The target is a Sphingomonadales protein annotated as twin-arginine translocation pathway signal: MATPLRVAAQASGLSEYERRVVGIAMRERDRVGAMLARPDVVAIADFSKPSHDARLHFVDMVGGSVRSHLVAHGRGSDPAHVGWLKQFSNSVGSFATSRGAYLTAGQYEGKYGASMRLRGLDLDNSNAFDRAIVMHPAWYAAPDMLAKFGKLGRSEGCFAMAPEDFSLVLGHLGAGRLLYADRISEA

The starting design is a 68-residue minibinder: SREETKAAIRELQRDLAIYKEMLAEVNRQFANTGDGYIKDKLKNKRKIILMMMKETIELLKKAFKKLQ

Backbone model:
């Protein structure tokens, strides 16, 4: 009984933007369907926002809450390093972020530390596995970059997060979860 | 435009100065540790800082050419 009331209170407390994020998360969870072994949390990366905004949203599909974090984009998506993603690309060697749905595919130890493999579920990100697009920690995605530069550093196309934030996220991420990357503010 | 290019140059110059300070700090930390594990992590951080500096310098070169 407390869960439905808490969901209603949390939903009424969400901003219009956060309600849109939840709507996208519901749409994409339903579209991907049975491929999600863990459908209770959906991650939404909104690249209509700059790298200095907390634009990576973890939506609790049961409780209705949203937790948001910084995330870096690929240098091929922002060649002038203005802090805004200018374009997506699926091309091998582009170093760009790809839009679309991803499935988390297992934790591994990479050169940045514990990381999460991703598998692309859409044509726009079909090369993600071959491109080694993953979620990983990176010092250049931490909040002190905002204090110094007003923007995050850039990855080679991966979803790079602050190490402290990613440590928390990785602890309950697991394989079989949805990450959806797009420009959400485009209506 | 010429004013957008000048603004980009100022931002890139500021970024480069900050990267130089970060590199100096990593080098100092490297010199002050004997731990091989910590040295390896610092080598990786140094590689990334140097890559960011190289990209910033290339962007500056392009921006200065646009002003000619």
């Amino acid at each position: 009984m407390a869960t439905p009331l808490r969901v209603a209170a949390q939903a009424s407390g969400l901003s219009e933007y956060e309600r849109r994020v939840v709507g996208i998360a519901m749409r994409e969870r339903d579209r991907v369907g049975a491929m999600l072994a863990r459908p209770d949390v959906v991650a939404i990366a909104d690249f209509s926002k700059p790298s200095h905004d907390a634009r990576l949203h973890f939506v609790d599909m049961v409780g209705g809450s949203v937790r948001s974090h910084l995330v870096a984009h690929g240098r091929g998506s922002d060649p002038a390093h203005v802090g805004w993603l200018k374009q997506f690309s699926n091309s091998v060697g582009s170093f760009a972020t790809s839009r679309g749905a991803y499935l988390t595919a297992g934790q591994y130890e990479g050169k940045y530390g514990a990381s999460m493999r991703l598998r692309g579920l859409d044509l726009d990100n079909s090369n993600a596995f071959d491109r080694a697009i993953v979620m990983h920690p990176a010092w250049y995605a931490a909040p002190d970059m905002l204090a110094k530069f007003g923007k995050l550093g850039r990855s080679e196309g991966c979803f790079a997060m602050a190490p402290e934030d990613f440590s928390l996220v990785l602890g309950h991420l697991g394989a079989g979860r949805l990450l959806y990357a797009d420009r959400i503010s485009e209506a | 435009s010429r004013e957008e290019t000048k603004a980009a140059i100022r931002e890139l110059q500021r970024d480069l100065a900050i990267y130089k300070e970060m590199l100096a700090e990593v080098n100092r930390q490297f010199a002050n540790t004997g731990d091989g594990y910590i040295k390896d992590k610092l080598k990786n951080k140094r590689k990334i800082i140097l890559m960011m500096m190289k990209e910033t310098i290339e962007l500056l070169k392009k921006a200065f050419k646009k002003l000619q």

The site on the target combines the aromatic side chains of Trp139, Tyr140 and Phe149, a loop running from Pro79 to Val82, and the basic residues Arg75, Lys148, Lys151 and Arg154. On the binder's first helix, Asp15 forms a salt bridge with target Lys151, while Ile18, Tyr19 and Met22 gather around target Phe149. On its second helix, Lys45, Ile48, Ile49 and Met52 lie against target Trp139, Glu55 pairs with target Arg75 and Arg154, and Leu59 meets target Ala80.

All structures and shifts in binding described here are computational predictions, not experimental observations. Each mutant carries changes to the binder and is built from, and compared with, the incumbent, the best design so far.

The first mutant has tryptophan in place of Glu11 and lysine in place of Asp15, and is predicted to weaken binding greatly. Glu11 has no stable partner, but Asp15 pairs with target Lys151, so reversing its charge probably turns attraction into repulsion. The mutant cannot be placed reliably on the target, which leaves its new contacts unknown.

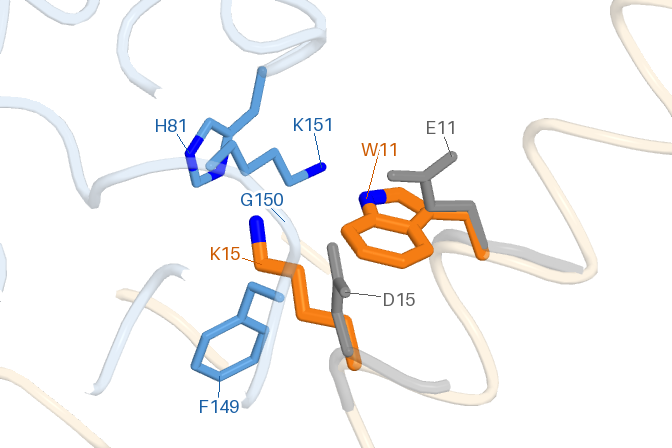
Lysine in place of Asp15 and tryptophan in place of Glu11, overlaid on the incumbent's pose near target His81 and Lys151, with old side chains gray, new ones orange and target residues blue. Throughout, dashed lines are the polar contacts of just the one model drawn; the text goes by what most predictions agree on, which may be fewer bonds.

With glycine in place of Met51 and glutamine in place of Glu55, the modelled interaction gets weaker. Met51 makes no lasting contact, whereas Glu55 pairs with target Arg75 and Arg154. Glutamine lacks the charge for those salt bridges, and glycine tends to destabilize helices. Either could matter, and the mutant's position is too uncertain to decide.

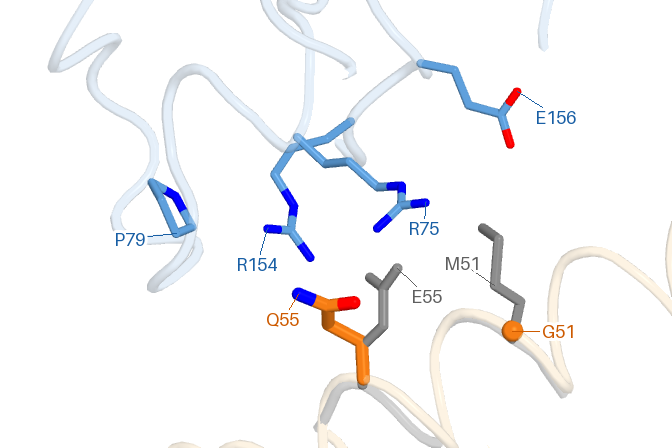
Glutamine in place of Glu55 and glycine in place of Met51, with target Arg75, Arg154 and Glu156.

Glutamine in place of Asn44, together with phenylalanine in place of Lys45, is predicted to impair binding severely. Asn44 only grazes target Lys111, while Lys45 lies against target Trp139. Lysine can offer an aromatic ring both a flexible hydrocarbon chain and a positive charge, which phenylalanine may be unable to replace. No dependable bound structure emerges to check this.

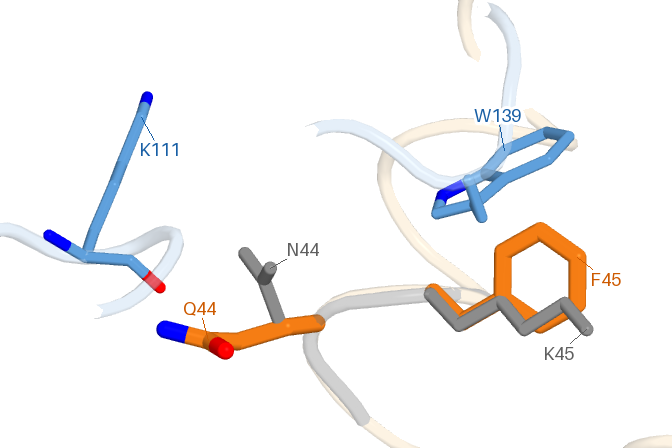
Phenylalanine in place of Lys45 and glutamine in place of Asn44, overlaid on the incumbent's pose beside target Lys111 and Trp139.

Next come arginine in place of Tyr19 and glutamate in place of Leu59, and the modelled interaction gets much weaker. The original residues rest on target Phe149 and Ala80, respectively. The new arrangement is unresolved, but both changes bring a charge to a nonpolar contact, where shedding water is likely to be costly.

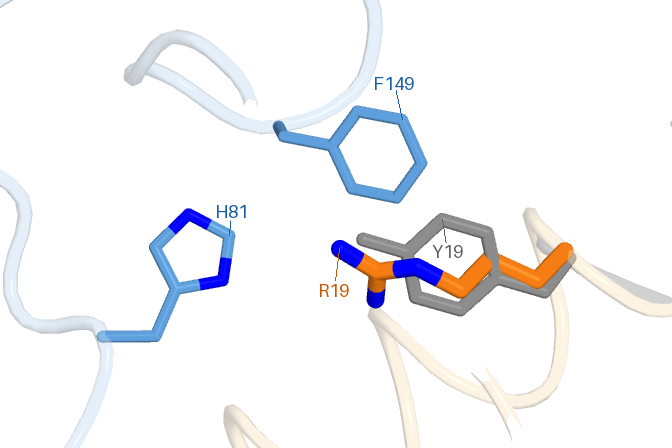
Arginine in place of Tyr19, overlaid on the incumbent's pose near target His81 and Phe149.

Histidine in place of Met51 and isoleucine in place of Leu59 leave predicted binding about the same. His51 brushes target Arg75 and Glu156, and position 59 trades its packing against target Ala80 for a light touch on Pro79. Elsewhere, binder Leu12 reaches target Ala80 and binder Asp15 gains a hydrogen bond to target His81, but binder Glu55 loses its salt bridge to target Arg154. Gains and losses seem to cancel, and the starting design remains the incumbent.

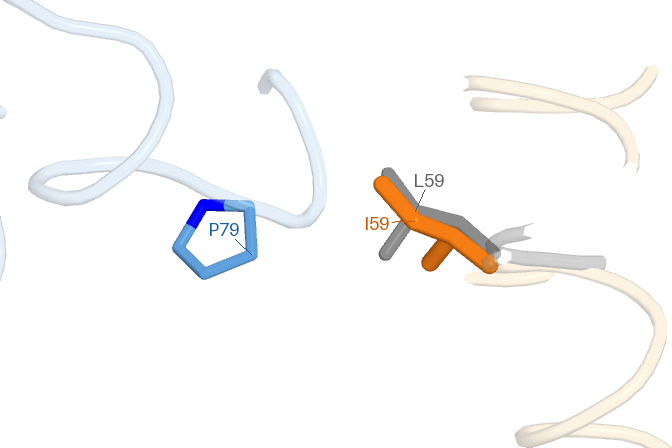
Isoleucine in place of Leu59 beside target Pro79, with the old binder overlaid on the new pose.

A mutant with tryptophan in place of Asp15 and methionine in place of Ile48 is predicted to weaken binding sharply. Tryptophan cannot keep the salt bridge to target Lys151, and methionine alters a side chain that fits against target Tyr112, Trp139 and Tyr140. The resulting geometry is uncertain, and neither change can be blamed alone.

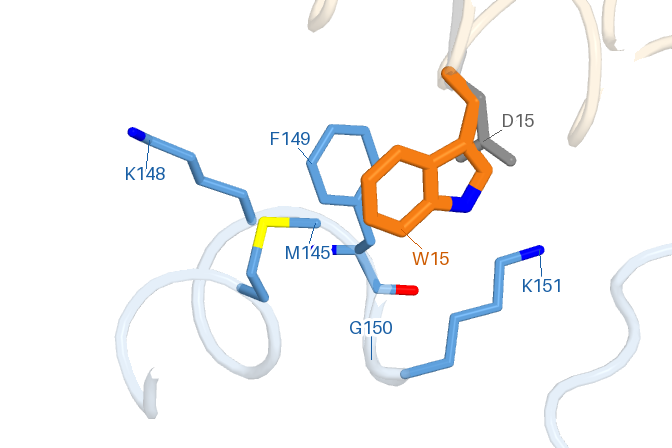
Tryptophan in place of Asp15, overlaid on the incumbent's pose near target Lys148, Phe149 and Lys151.

Methionine in place of Glu11 and leucine in place of Tyr19 are predicted to strengthen binding greatly. Where Glu11 has no regular contact, Met11 lightly touches target Ala80, His81 and Lys151. Leu19 retains the packing against target Phe149. A neutral, flexible side chain may suit the edge of the site, and leucine may fit the ring more easily than tyrosine, though these modest differences in contact do not fully explain so large a gain. Both changes pass into the new incumbent.

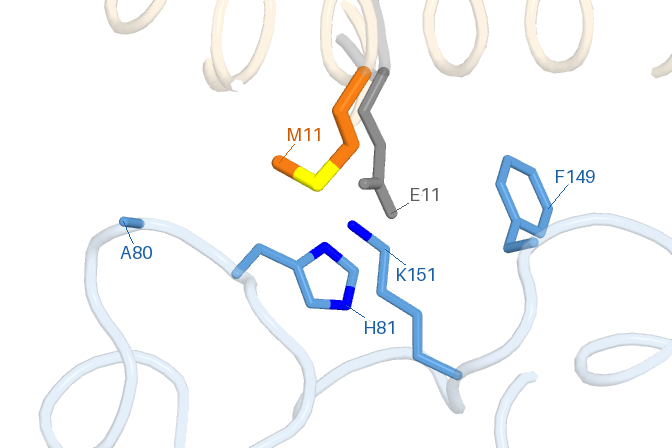
Methionine in place of Glu11, with target Ala80, His81, Phe149 and Lys151.

With phenylalanine in place of Lys45 and isoleucine in place of Met52, the modelled interaction gets far weaker. Both original residues contact target Trp139, and Met52 also meets target Tyr140. A rigid ring and a branched side chain may adapt poorly where two flexible chains fit, although the mutant has no trustworthy placement to show it. Phe45 has now appeared in two poor mutants, but never by itself.

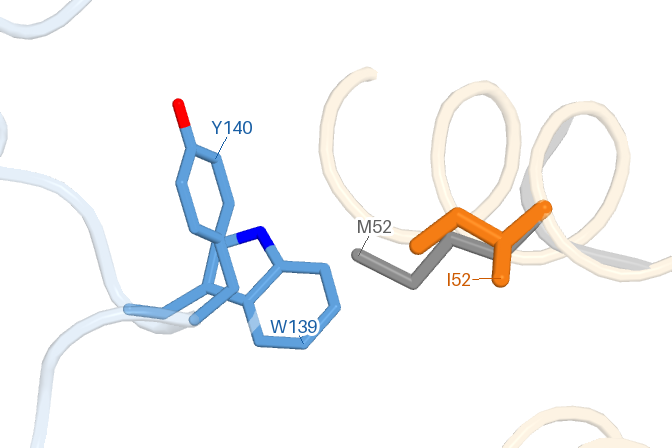
Isoleucine in place of Met52, overlaid on the incumbent's pose beside target Trp139 and Tyr140.

Putting tryptophan in place of Arg14 and phenylalanine in place of Leu19 is predicted to impair binding greatly. Arg14 only skims target Lys148, and Leu19 sits against neighbouring Phe149. Two bulky rings might crowd this target helix, but where they would settle is unclear.

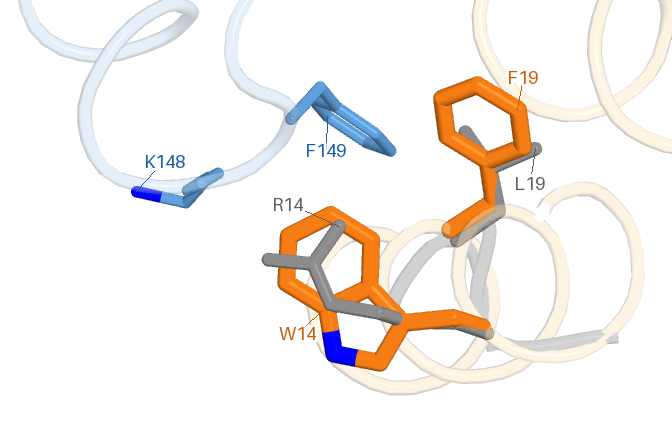
Tryptophan in place of Arg14 and phenylalanine in place of Leu19, overlaid on the incumbent's pose near target Lys148 and Phe149.

Putting tyrosine in place of Ala8 and phenylalanine in place of Ile48 is predicted to improve binding greatly. Ala8 has no consistent contact, whereas Tyr8 lies against target Ala80 and Val82 and forms a hydrogen bond to the Ala80 backbone. Ile48 meets only target Trp139 in the incumbent, while Phe48 engages Tyr140 too. Binder Met52 loses its packing against target Trp139, but the longer reach of the two rings plausibly outweighs that. Their shares cannot be separated, and this mutant becomes the incumbent.

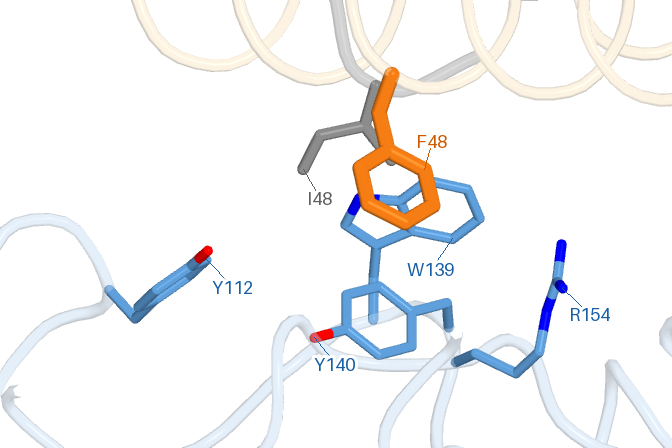
Phenylalanine in place of Ile48, with target Tyr112, Trp139, Tyr140 and Arg154.

The modelled interaction is essentially unchanged by aspartate in place of Glu55 and glutamate in place of Lys62. The shorter acid at 55 keeps the salt bridge to target Arg154, suggesting that charge matters more than length here. Position 62 has no persistent target contact with either side chain. Neither change is kept.

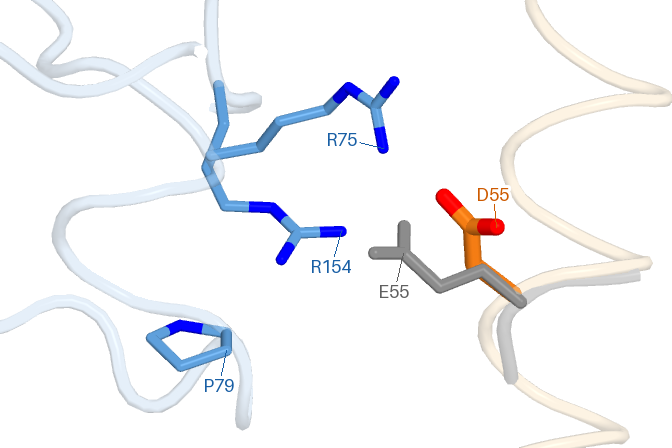
Aspartate in place of Glu55, with target Arg75, Pro79 and Arg154.

Glutamate in place of Asp15, paired with alanine in place of Leu19, is predicted to weaken binding. Glu15 preserves both the salt bridge to target Lys151 and the contact with target Phe149, but Ala19 no longer reaches that ring. Binder Met52 gains contact with target Phe149, while binder Tyr8 loses target Val82. The missing leucine packing is a likely cause, though the longer acid could also shift the fit.

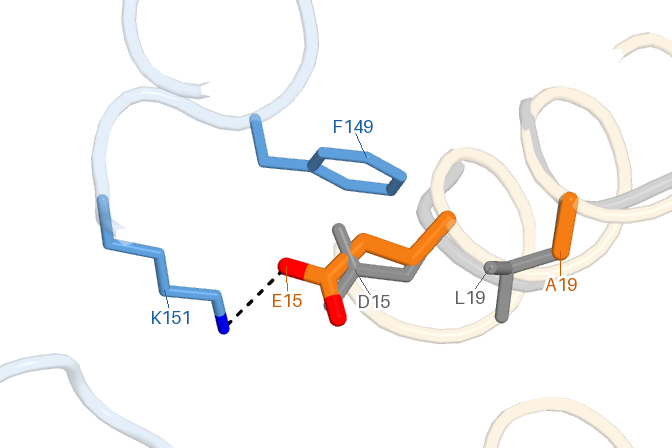
Glutamate in place of Asp15 and alanine in place of Leu19, with target Phe149 and Lys151.

When the binder carries leucine in place of Asp15 and tryptophan in place of Ile49, the modelled interaction gets much weaker. Leucine resembles aspartate in shape but cannot pair with target Lys151, and tryptophan may be too large for the space Ile49 fills beside target Trp139. Both explanations are tentative because no clear binding mode is found.

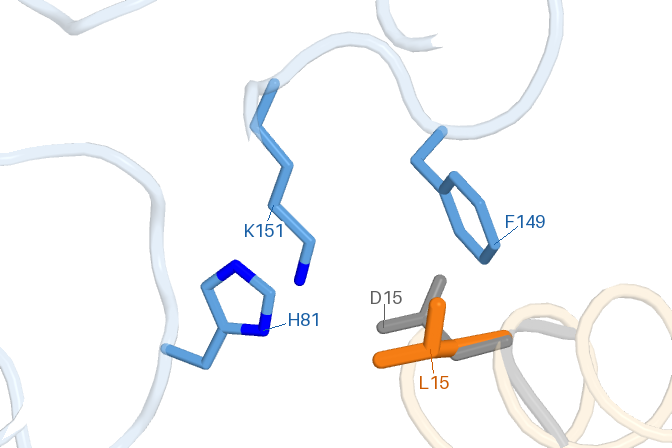
Leucine in place of Asp15, overlaid on the incumbent's pose near target His81, Phe149 and Lys151.

Arginine in place of Tyr8 and leucine in place of Met52 are predicted to impair binding severely. In the incumbent, Met52 merely brushes target His81, while Tyr8 holds the target loop at Ala80 and Val82. Exchanging that ring for a charged, flexible chain therefore seems the likelier cause, but the new contacts cannot be assigned with confidence.

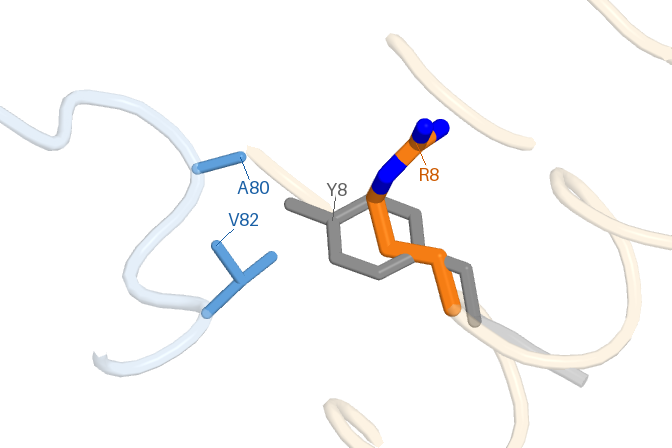
Arginine in place of Tyr8, with target Ala80 and Val82.

A mutant with valine in place of Ile18 and phenylalanine in place of Leu59 is predicted to weaken binding greatly. Val18 still lies against target Lys148 and Phe149, and Phe59 keeps target Ala80 while adding Pro79. The contacts do not account for this result, a reminder that touching the same residues need not mean fitting them equally well.

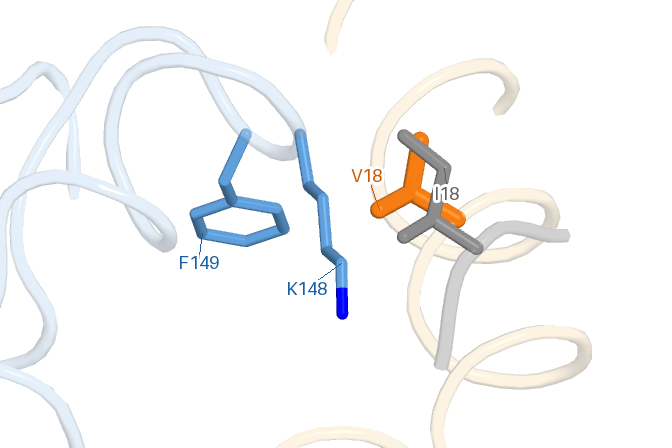
Valine in place of Ile18, with target Lys148 and Phe149.

With tyrosine in place of Asp15 and glycine in place of Leu59, the modelled interaction gets far weaker. Tyrosine removes the charge facing target Lys151, and glycine removes the side chain covering target Ala80 and may loosen the helix. Both losses could contribute, and the complex is too poorly defined to say more.

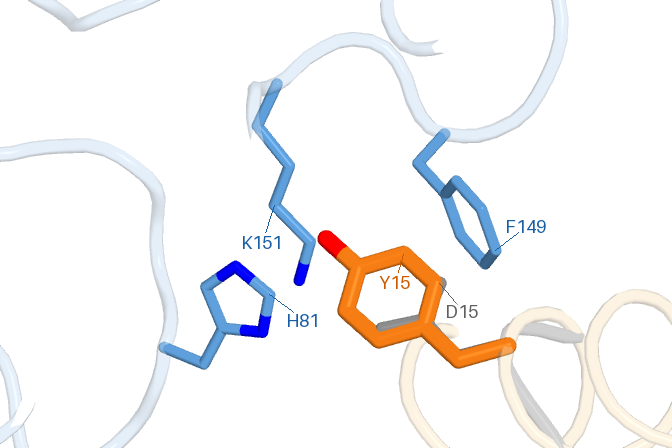
Tyrosine in place of Asp15, overlaid on the incumbent's pose near target His81, Phe149 and Lys151.

The best design overall carries Tyr8, Met11, Leu19 and Phe48, and is predicted to bind far more strongly than the start, through a confidently modelled interface: SREETKAYIRMLQRDLAILKEMLAEVNRQFANTGDGYIKDKLKNKRKFILMMMKETIELLKKAFKKLQ

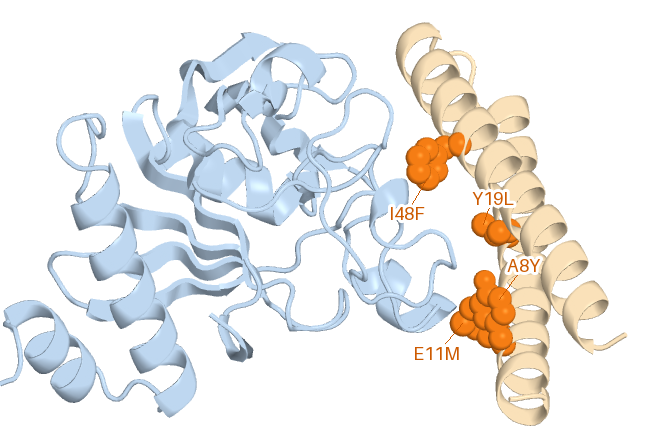
The whole final complex, with the target pale blue, the binder pale orange and side chains that differ from the start as orange spheres.

The predictions favor a binder that covers the target's aromatic residues with closely fitted, largely nonpolar side chains. Binder Ile18, Leu19 and Met22 surround target Phe149, while binder Met22, Lys45, Phe48 and Ile49 cover target Trp139, with Phe48 extending to target Tyr140. At the target's Ala80 loop, they favor tyrosine at binder position 8 for packing and a backbone hydrogen bond, methionine at 11, and an aliphatic residue at 59. Acids at binder positions 15 and 55 complement target Lys151 and Arg154.

The predictions disfavor mutants that remove those acids, put charges at 8, 19 or 59, shrink 18, 19 or 59, or bring aromatic bulk to 19, 45, 49 or 59. Because every mutant carries two changes, each preference for a single position remains an inference.